The target was the hydrogenase maturation factor HypA.

Target sequence: MHEITLCQRALELIEQQASAYGAKRVTAVWIKIGAFSCVETSALSFCFDLVCRGTIAEGCKLHLEEQEAECWCEHCQQYVTLLTHRVRRCPQCHSDTLRIVADDGLQIRRIEIDETED

Starting antibody Fv, numbered sequentially along each chain: VH: EVQLVESGGGVVQPGGSLRLSCAASGFTVSDYNMHWVRQAPGKGLEWVSVIKRGGGTTYYADSVKGRFSISRDDSKNSLYLQMNSLRTEDTALYYCAKEALIVDLPKREKVRIASVWGQGTTVTVSS VL: QSVLTQPPSASGTPGQRVTISCSGSSSIIGRYAINWYQQLPGTAPKLLIYSNSYRASGVPDRFSGSKSGTSASLAISGLQSEDEADYYCAAQDSNGRVVFGGGTKLTVL

Here is the predicted structure of the unmutated complex.
């Protein structure tokens, strides 16, 4: 998935949530990215800044978090959880026979907003 | 870069007055709730006052109500604390702080935090 | 009535796990999220934990927070000498008034 497409999806979700909370501006956002989404962090941050121009999220600070990935360990014959795709060994048996379970590429965790009072 | 710089502290006699300033950079002061928090020598943090974003509704700790006045000047992007009828117990390091409202989307919870603090300005009230 | 209570001090040796409690009335700690601030000697406070359990940016994994009922807890595992600081829990009401705990001085022996 291209970084700009992901940023456009993120902005749509941010605007939807901001509207639900009556926000006039979004000043920060925390996004979890799927461990296997193949997204370049610096490219995502650049694209996010461009996509947000002229919106309620213009100038918003982006916080990127890695999402845990669920994998199938062929050796243990069970699902295991990895914190990052950089370490591809089963945490129980230390084998590298993990099969990746597909993840949703993006989740909005938190937003910082300018709330309308009352 | 988001920064807050306090100034205006000094030594005054009981019954005197001081005006503290807090210069903000990297954000617009009127878009956020802004706080004063103080810390007496060797003591813990004590919240003093808030000015709310937009309309500027104010609240004060009971210990300073009627004596202190919080305000802001949007043209200077600055926060102020006017302190009148000062007492020795007002001796403290005074911080300004920027509030943020964070929404946890899975839990649908709101939380307010003091996200940015200045380094403080010292007020000493002694005879 | 709206006071958050912390132990005035805590201590540990490097590598130990230390916990700092924060308790108060159900009208405050049961109703509002608890944030934790770290104040290193001679510095301004900084946000450490927010919304009971989330670490602020740049805070190591060895810091964790929790809340149950009218009690919140900050835990520091793998204690290090740079963790020597004052720690404050805090809550904020709907009007914007803030309540700080009395603070806990953590000494690393």
């Amino acid at each position: 998935m291209h970084e700009i497409t992901l940023c456009q999806r993120a902005l749509e979700l941010i605007e939807q949530q901001a509207s639900a909370y009556g926000a006039k501006r979004v000043t920060a956002v925390w996004i979890k990215i799927g461990a296997f989404s193949c997204v370049e962090t610096s490219a995502l941050s650049f694209c996010f800044d461009l996509v947000c121009r002229g919106t309620i999220a213009e100038g918003c600070k982006l916080h990127l978090e890695e999402q845990e990935a669920e994998c199938w360990c062929e050796h243990c014959q069970q699902y295991v959880t990895l914190l990052t795709h950089r370490v591809r060994r089963c945490p129980q048996c230390h084998s590298d026979t993990l099969r990746i379970v597909a993840d949703d590429g993006l989740q909005i965790r938190r937003i910082e907003i300018d709330e309308t009072e009352d | 870069e988001v920064q807050l710089v306090e100034s205006g502290g000094g030594v005054v006699q009981p019954g005197g007055s001081l005006r503290l300033s807090c210069a903000a950079s990297g954000f617009t002061v009127s878009d956020y709730n802004m706080h004063w928090v103080r810390q007496a020598p060797g003591k813990g943090l004590e919240w003093v006052s808030v000015i709310k974003r937009g309309g500027g509704t104010t609240y004060y700790a009971d210990s300073v109500k009627g004596r202190f006045s919080i305000s802001r000047d949007d043209s200077k992007n600055s926060l102020y604390l006017q302190m009148n009828s000062l007492r020795t117990e007002d001796t403290a390091l005074y911080y300004c702080a920027k509030e943020a409202l964070i929404v946890d989307l899975p839990k649908r919870e709101k939380v307010r935090i003091a996200s940015v603090w200045g380094q403080g300005t010292t007020v000493t009230v002694s005879s | 009535q709206s006071v958050l209570t912390q132990p005035p001090s805590a201590s540990g040796t490097p590598g130990q796990r230390v916990t700092i409690s924060c308790s108060g009335s159900s009208s405050i700690i049961g109703r509002y999220a608890i944030n934790w601030y770290q104040q290193l000697p001679g510095t301004a406070p900084k946000l450490l934990i927010y919304s009971n359990s989330y670490r602020a940016s740049g805070v190591p994994d060895r810091f964790s927070g929790s809340k149950s009922g009218t009690s919140a807890s900050l835990a520091i595992s793998g204690l290090q000498s740079e963790d020597e600081a004052d720690y404050y829990c805090a809550a904020q009401d709907s009007n914007g008034r803030v309540v700080f705990g009395g603070g806990t001085k953590l000494t690393v022996l």

All structures and binding effects described here came from computation, not measurement.

## Step 1: VH Val103Leu/Leu105Trp

Both mutations enlarged CDR-H3 residues. VH Val103 had packed against target Tyr21, Ile111 and Ile113, and VH Leu105 against target Gln17, Ile108 and Arg109. Their backbones were hydrogen-bonded to those of target Ile111 and Arg109, respectively.

The variant ranked far worse than the starting design, which remained the parent sequence. It could not be placed on HypA with confidence. Backbone pairing with a target strand probably left little room for extra bulk, though neither mutation was tested alone.

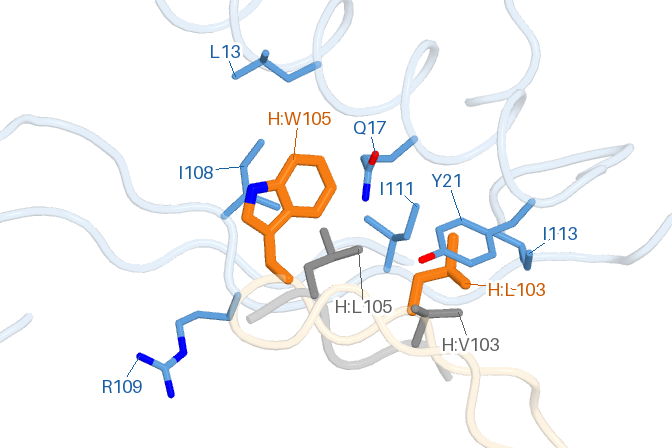
VH Val103Leu/Leu105Trp, with old side chains in gray, new ones in orange, and target residues including Gln17, Tyr21, Ile108 and Ile111 in blue. Only one of the repeated predictions is pictured each time, with dashes for its possible hydrogen bonds; a bond that most other predictions lack is treated as absent in the text.

## Step 2: VH Leu105Asn

VH Leu105, which lay against target Gln17, Ile108 and Arg109, became a polar residue of similar size.

Computed binding went down sharply, and the mutation was dropped. No reliable complex emerged. Burying an amide between the target's helix and strand was probably costly, whereas leucine could fill that space without needing hydrogen-bond partners.

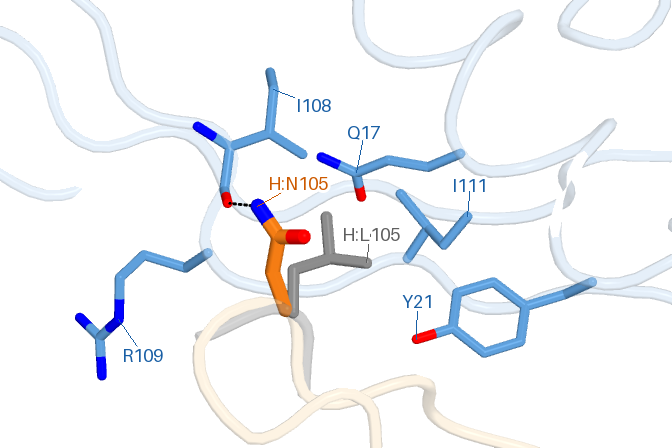
VH Leu105Asn with target Gln17, Tyr21, Ile108, Arg109 and Ile111.

## Step 3: VH Asp104Glu

VH Asp104 in CDR-H3 had only grazed target Arg109 and Arg110. Glutamate kept the charge and added one methylene.

This ranked far worse than the parent sequence and was discarded. The binding geometry became uncertain, which such light contacts did not explain. Aspartate may have helped to hold the loop's shape.

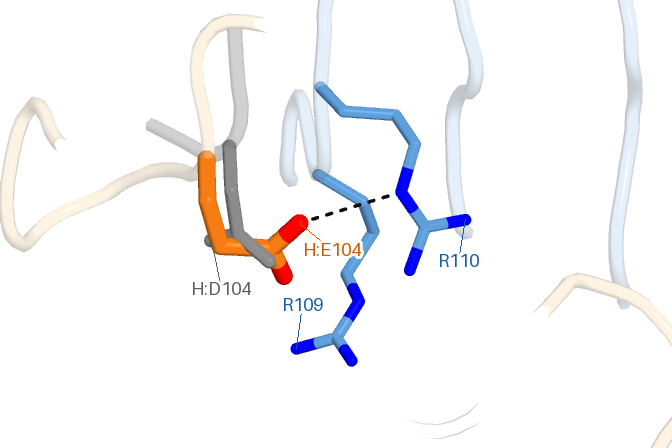
VH Asp104Glu beside target Arg109 and Arg110.

## Step 4: VH Arg108Lys/Lys110Ser

Further along CDR-H3, VH Arg108 had brushed target Tyr21, while VH Lys110 had packed against it.

Computed binding fell steeply, so the parent sequence stayed. The variant had no dependable placement on the target. Serine removed both a positive charge and a long chain able to lie against an aromatic ring, but the loss could have come from either mutation.

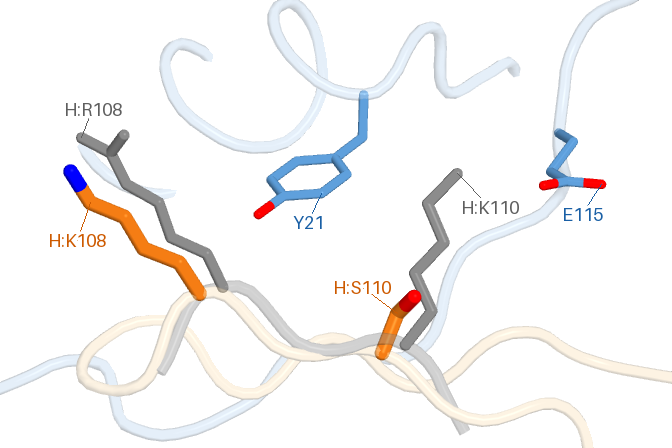
VH Arg108Lys/Lys110Ser with target Tyr21 and Glu115.

## Step 5: VH Lys110Arg/VL Gly96Ser

VH Lys110, resting on target Tyr21, became arginine. VL Gly96 in CDR-L3, which had no lasting target contact, became serine.

The pair ranked better and became the parent sequence. VH Arg110 touched target Tyr21 and Glu115 only lightly, VL Ser96 made no stable contact, and VH Ile102 gained packing against target Trp30. Arginine's broad positive group may have suited HypA's acidic C-terminal tail, although this step did not separate the two mutations.

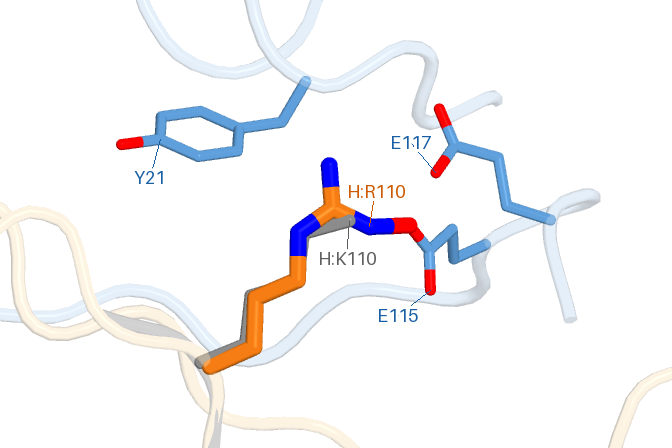
VH Lys110Arg with target Tyr21, Glu115 and Glu117.

## Step 6: VH Asp31Glu/VL Tyr54Asp

VH Asp31 in CDR-H1 had formed a salt bridge with target Lys24 while sitting near the like charge of target Asp114. VL Tyr54 in CDR-L2 had packed against target Arg110.

The result ranked far worse, and neither mutation was kept. VH Glu31 bridged to target Arg25 instead and remained near target Asp114, while VL Asp54 hardly reached target Arg110. A short acid was probably a poor substitute for aromatic packing, despite its complementary charge, but the shifted salt bridge may also have mattered.

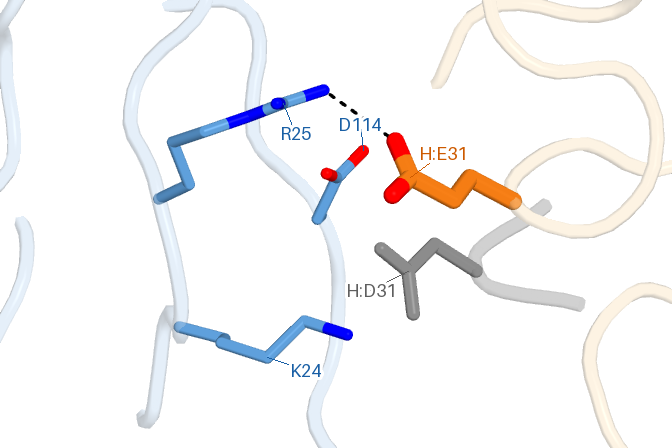
VH Asp31Glu with target Lys24, Arg25 and Asp114.

## Step 7: VH Ala114Ile

VH Ala114, near the end of CDR-H3, had made no persistent contact with HypA.

Computed binding was essentially unchanged, and the parent sequence kept alanine. Isoleucine did not engage the target either, so its added hydrophobic surface presumably had nothing on HypA to cover.

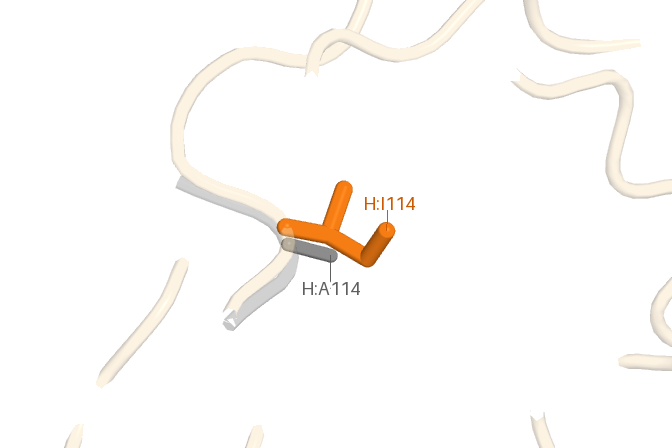
VH Ala114Ile, with no target residue near enough to be drawn.

## Step 8: VH Arg110Leu

VH Arg110, in light contact with target Tyr21 and Glu115, was exchanged for an uncharged, branched side chain.

The variant ranked worse, so arginine stayed. Leucine held no steady contact with HypA, although VH Tyr32 gained a hydrogen bond to target Asp114. Together with the earlier lysine and serine variants, this suggested that the position favored a long, positive side chain near the acidic tail.

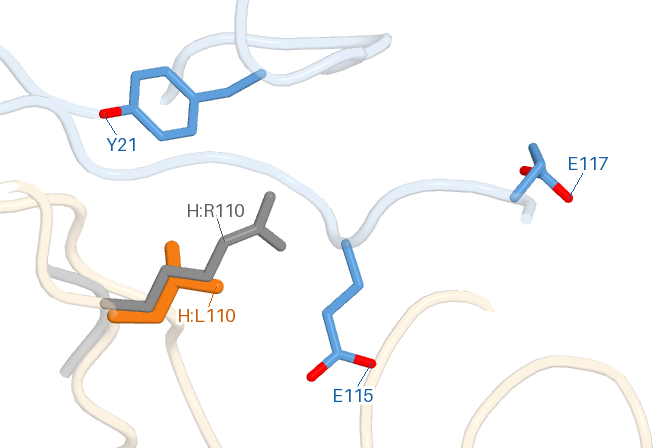
VH Arg110Leu with target Tyr21, Glu115 and Glu117.

## Step 9: VH Leu101Phe

VH Leu101 in CDR-H3 had paired its backbone with that of target Ile113 and packed against target Ile113 and Glu115.

With phenylalanine, computed binding went far down, and the mutation was rejected. The complex could not be modelled confidently. The rigid ring may have been too large to fit while the two backbones stayed paired.

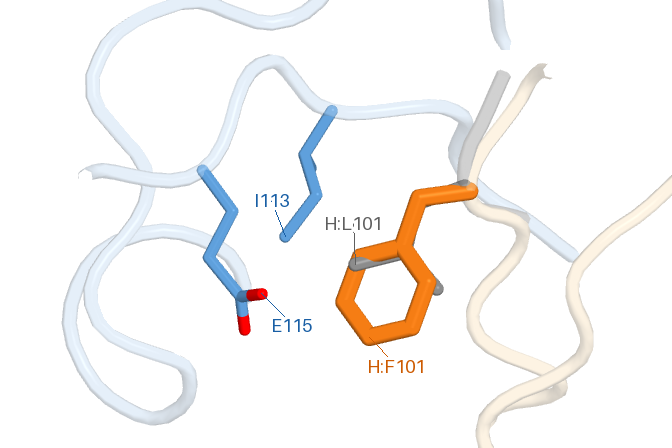
VH Leu101Phe beside target Ile113 and Glu115.

## Step 10: VH Val103Lys

In the parent sequence, VH Val103 sat against target Tyr21 and Ile113 and shared a backbone hydrogen bond with target Ile111.

Lysine ranked far worse and was not carried forward. No trustworthy arrangement was found, plausibly because a charge had entered a hydrophobic site. Since the variant containing leucine here had also fared badly, valine's compact, strand-favoring shape may have mattered too.

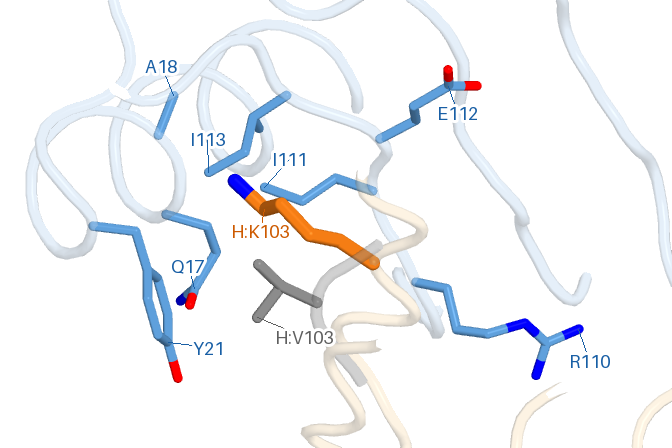
VH Val103Lys laid onto the earlier design's pose, with target residues including Tyr21, Ile111 and Ile113.

## Step 11: VH Ile102Asp

VH Ile102 in CDR-H3 had packed against target Trp30, Arg110 and Glu112.

A large drop in computed binding left the parent sequence in place. The variant's position on HypA was unresolved. Aspartate probably gave up nonpolar packing and brought a negative charge close to target Glu112, outweighing any attraction to target Arg110.

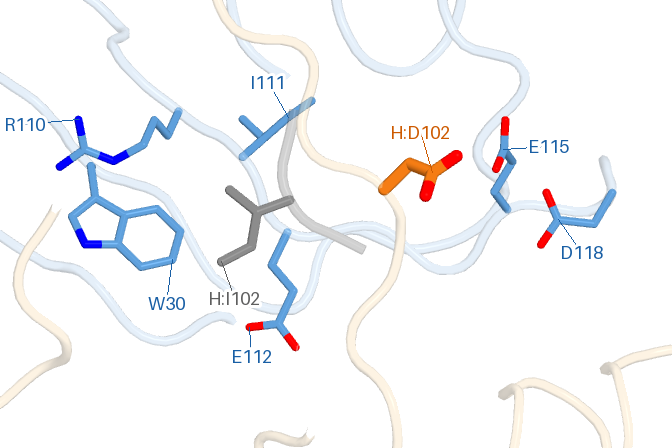
VH Ile102Asp overlaid on the earlier design's pose, with target residues including Trp30, Arg110 and Glu112.

## Step 12: VH Asn33Arg

VH Asn33 in CDR-H1, which had no consistent contact with HypA, became a longer, positively charged residue.

The variant ranked far better and became the parent sequence. VH Arg33 packed against target Glu115 and formed salt bridges with target Glu115 and Asp118. Nearby, VH Asp31 gained a backbone-to-backbone hydrogen bond with target Glu115, and VH Arg53 gained packing and a backbone hydrogen bond with target Asp118. VH Leu105 lost a contact with target Tyr21. The arginine likely anchored the acidic tail, letting neighboring residues engage it as well.

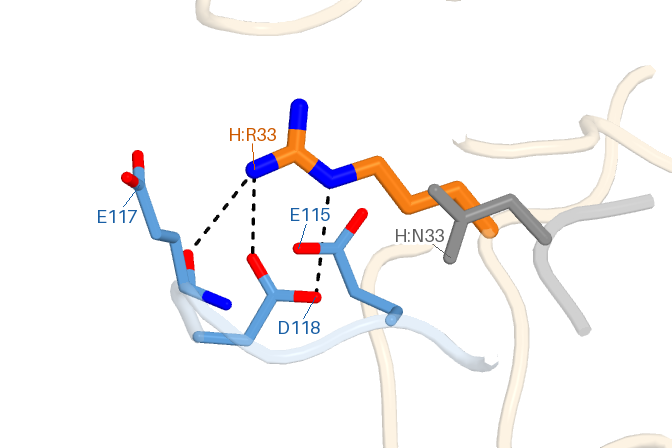
VH Asn33Arg with target Glu115, Glu117 and Asp118.

## Step 13: VH Ile102Pro

VH Ile102, still lying against target Trp30, Arg110 and Glu112, was replaced by proline.

Computed binding went down heavily, and isoleucine was retained. No convincing complex was obtained. Like aspartate, proline probably lost isoleucine's packing, and its ring may also have distorted the stretch of backbone that paired with HypA.

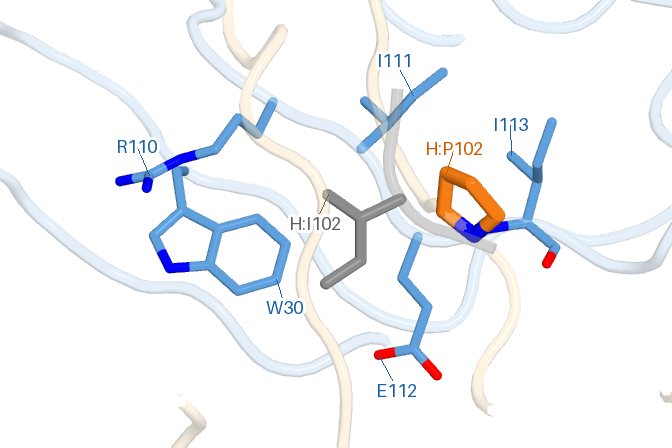
VH Ile102Pro superimposed on the earlier design's pose, with target residues including Trp30, Arg110 and Glu112.

## Step 14: VH Thr28Trp/Asp104Trp

VH Thr28 in CDR-H1 had no regular target contact, and VH Asp104 only skimmed target Arg109 and Arg110.

The double mutant ranked far worse and was set aside. Its mode of binding could not be predicted reliably. The result fitted step 3 in suggesting a need for aspartate at VH position 104, although VH Trp28 could also have contributed.

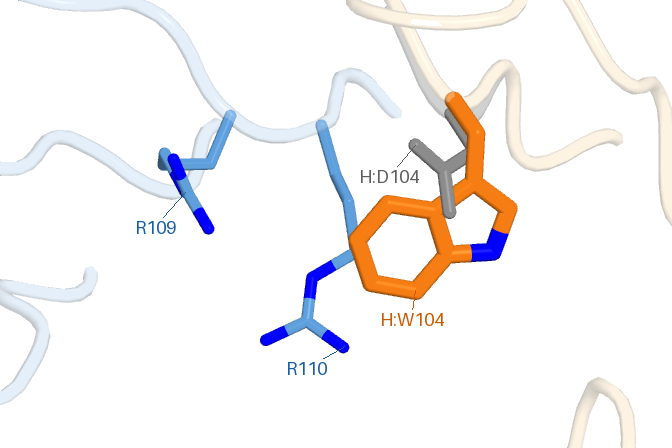
VH Asp104Trp beside target Arg109 and Arg110.

## Final design

The best design came from step 12 and ranked far better than the start. It carried VH Asn33Arg/Lys110Arg and VL Gly96Ser.

Final sequence: VH: EVQLVESGGGVVQPGGSLRLSCAASGFTVSDYRMHWVRQAPGKGLEWVSVIKRGGGTTYYADSVKGRFSISRDDSKNSLYLQMNSLRTEDTALYYCAKEALIVDLPKRERVRIASVWGQGTTVTVSS VL: QSVLTQPPSASGTPGQRVTISCSGSSSIIGRYAINWYQQLPGTAPKLLIYSNSYRASGVPDRFSGSKSGTSASLAISGLQSEDEADYYCAAQDSNSRVVFGGGTKLTVL

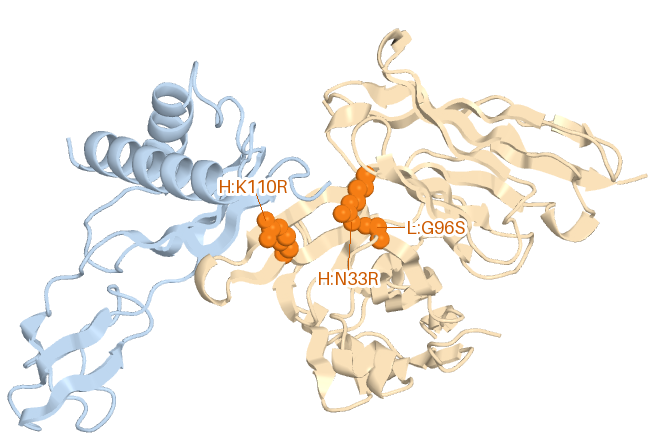
The whole final complex, with HypA in pale blue, the antibody in pale orange, and side chains that differ from the start as orange spheres.

## What the predictions favored

The predictions favored a CDR-H3 that ran along HypA's last strand, with the backbones of VH Leu101, Val103 and Leu105 bonded to target Ile113, Ile111 and Arg109, respectively. These positions and VH Ile102 called for aliphatic side chains of their original size. VH Asp104 was best left alone despite its light contacts, and VL Tyr50 and Tyr54 supplied a hydrogen bond and packing to target Arg110.

The acidic tail favored long, positive side chains, most clearly arginine at VH position 33. In the confidently predicted final complex, VH Arg110 also packed against target Tyr21 and formed a salt bridge with target Glu117, while VH Arg112 bridged to target Glu115 and Glu117.

The changes to avoid were extra bulk, new polar or charged groups, or proline within VH positions 101 to 105, and loss of the positive charge at VH position 110.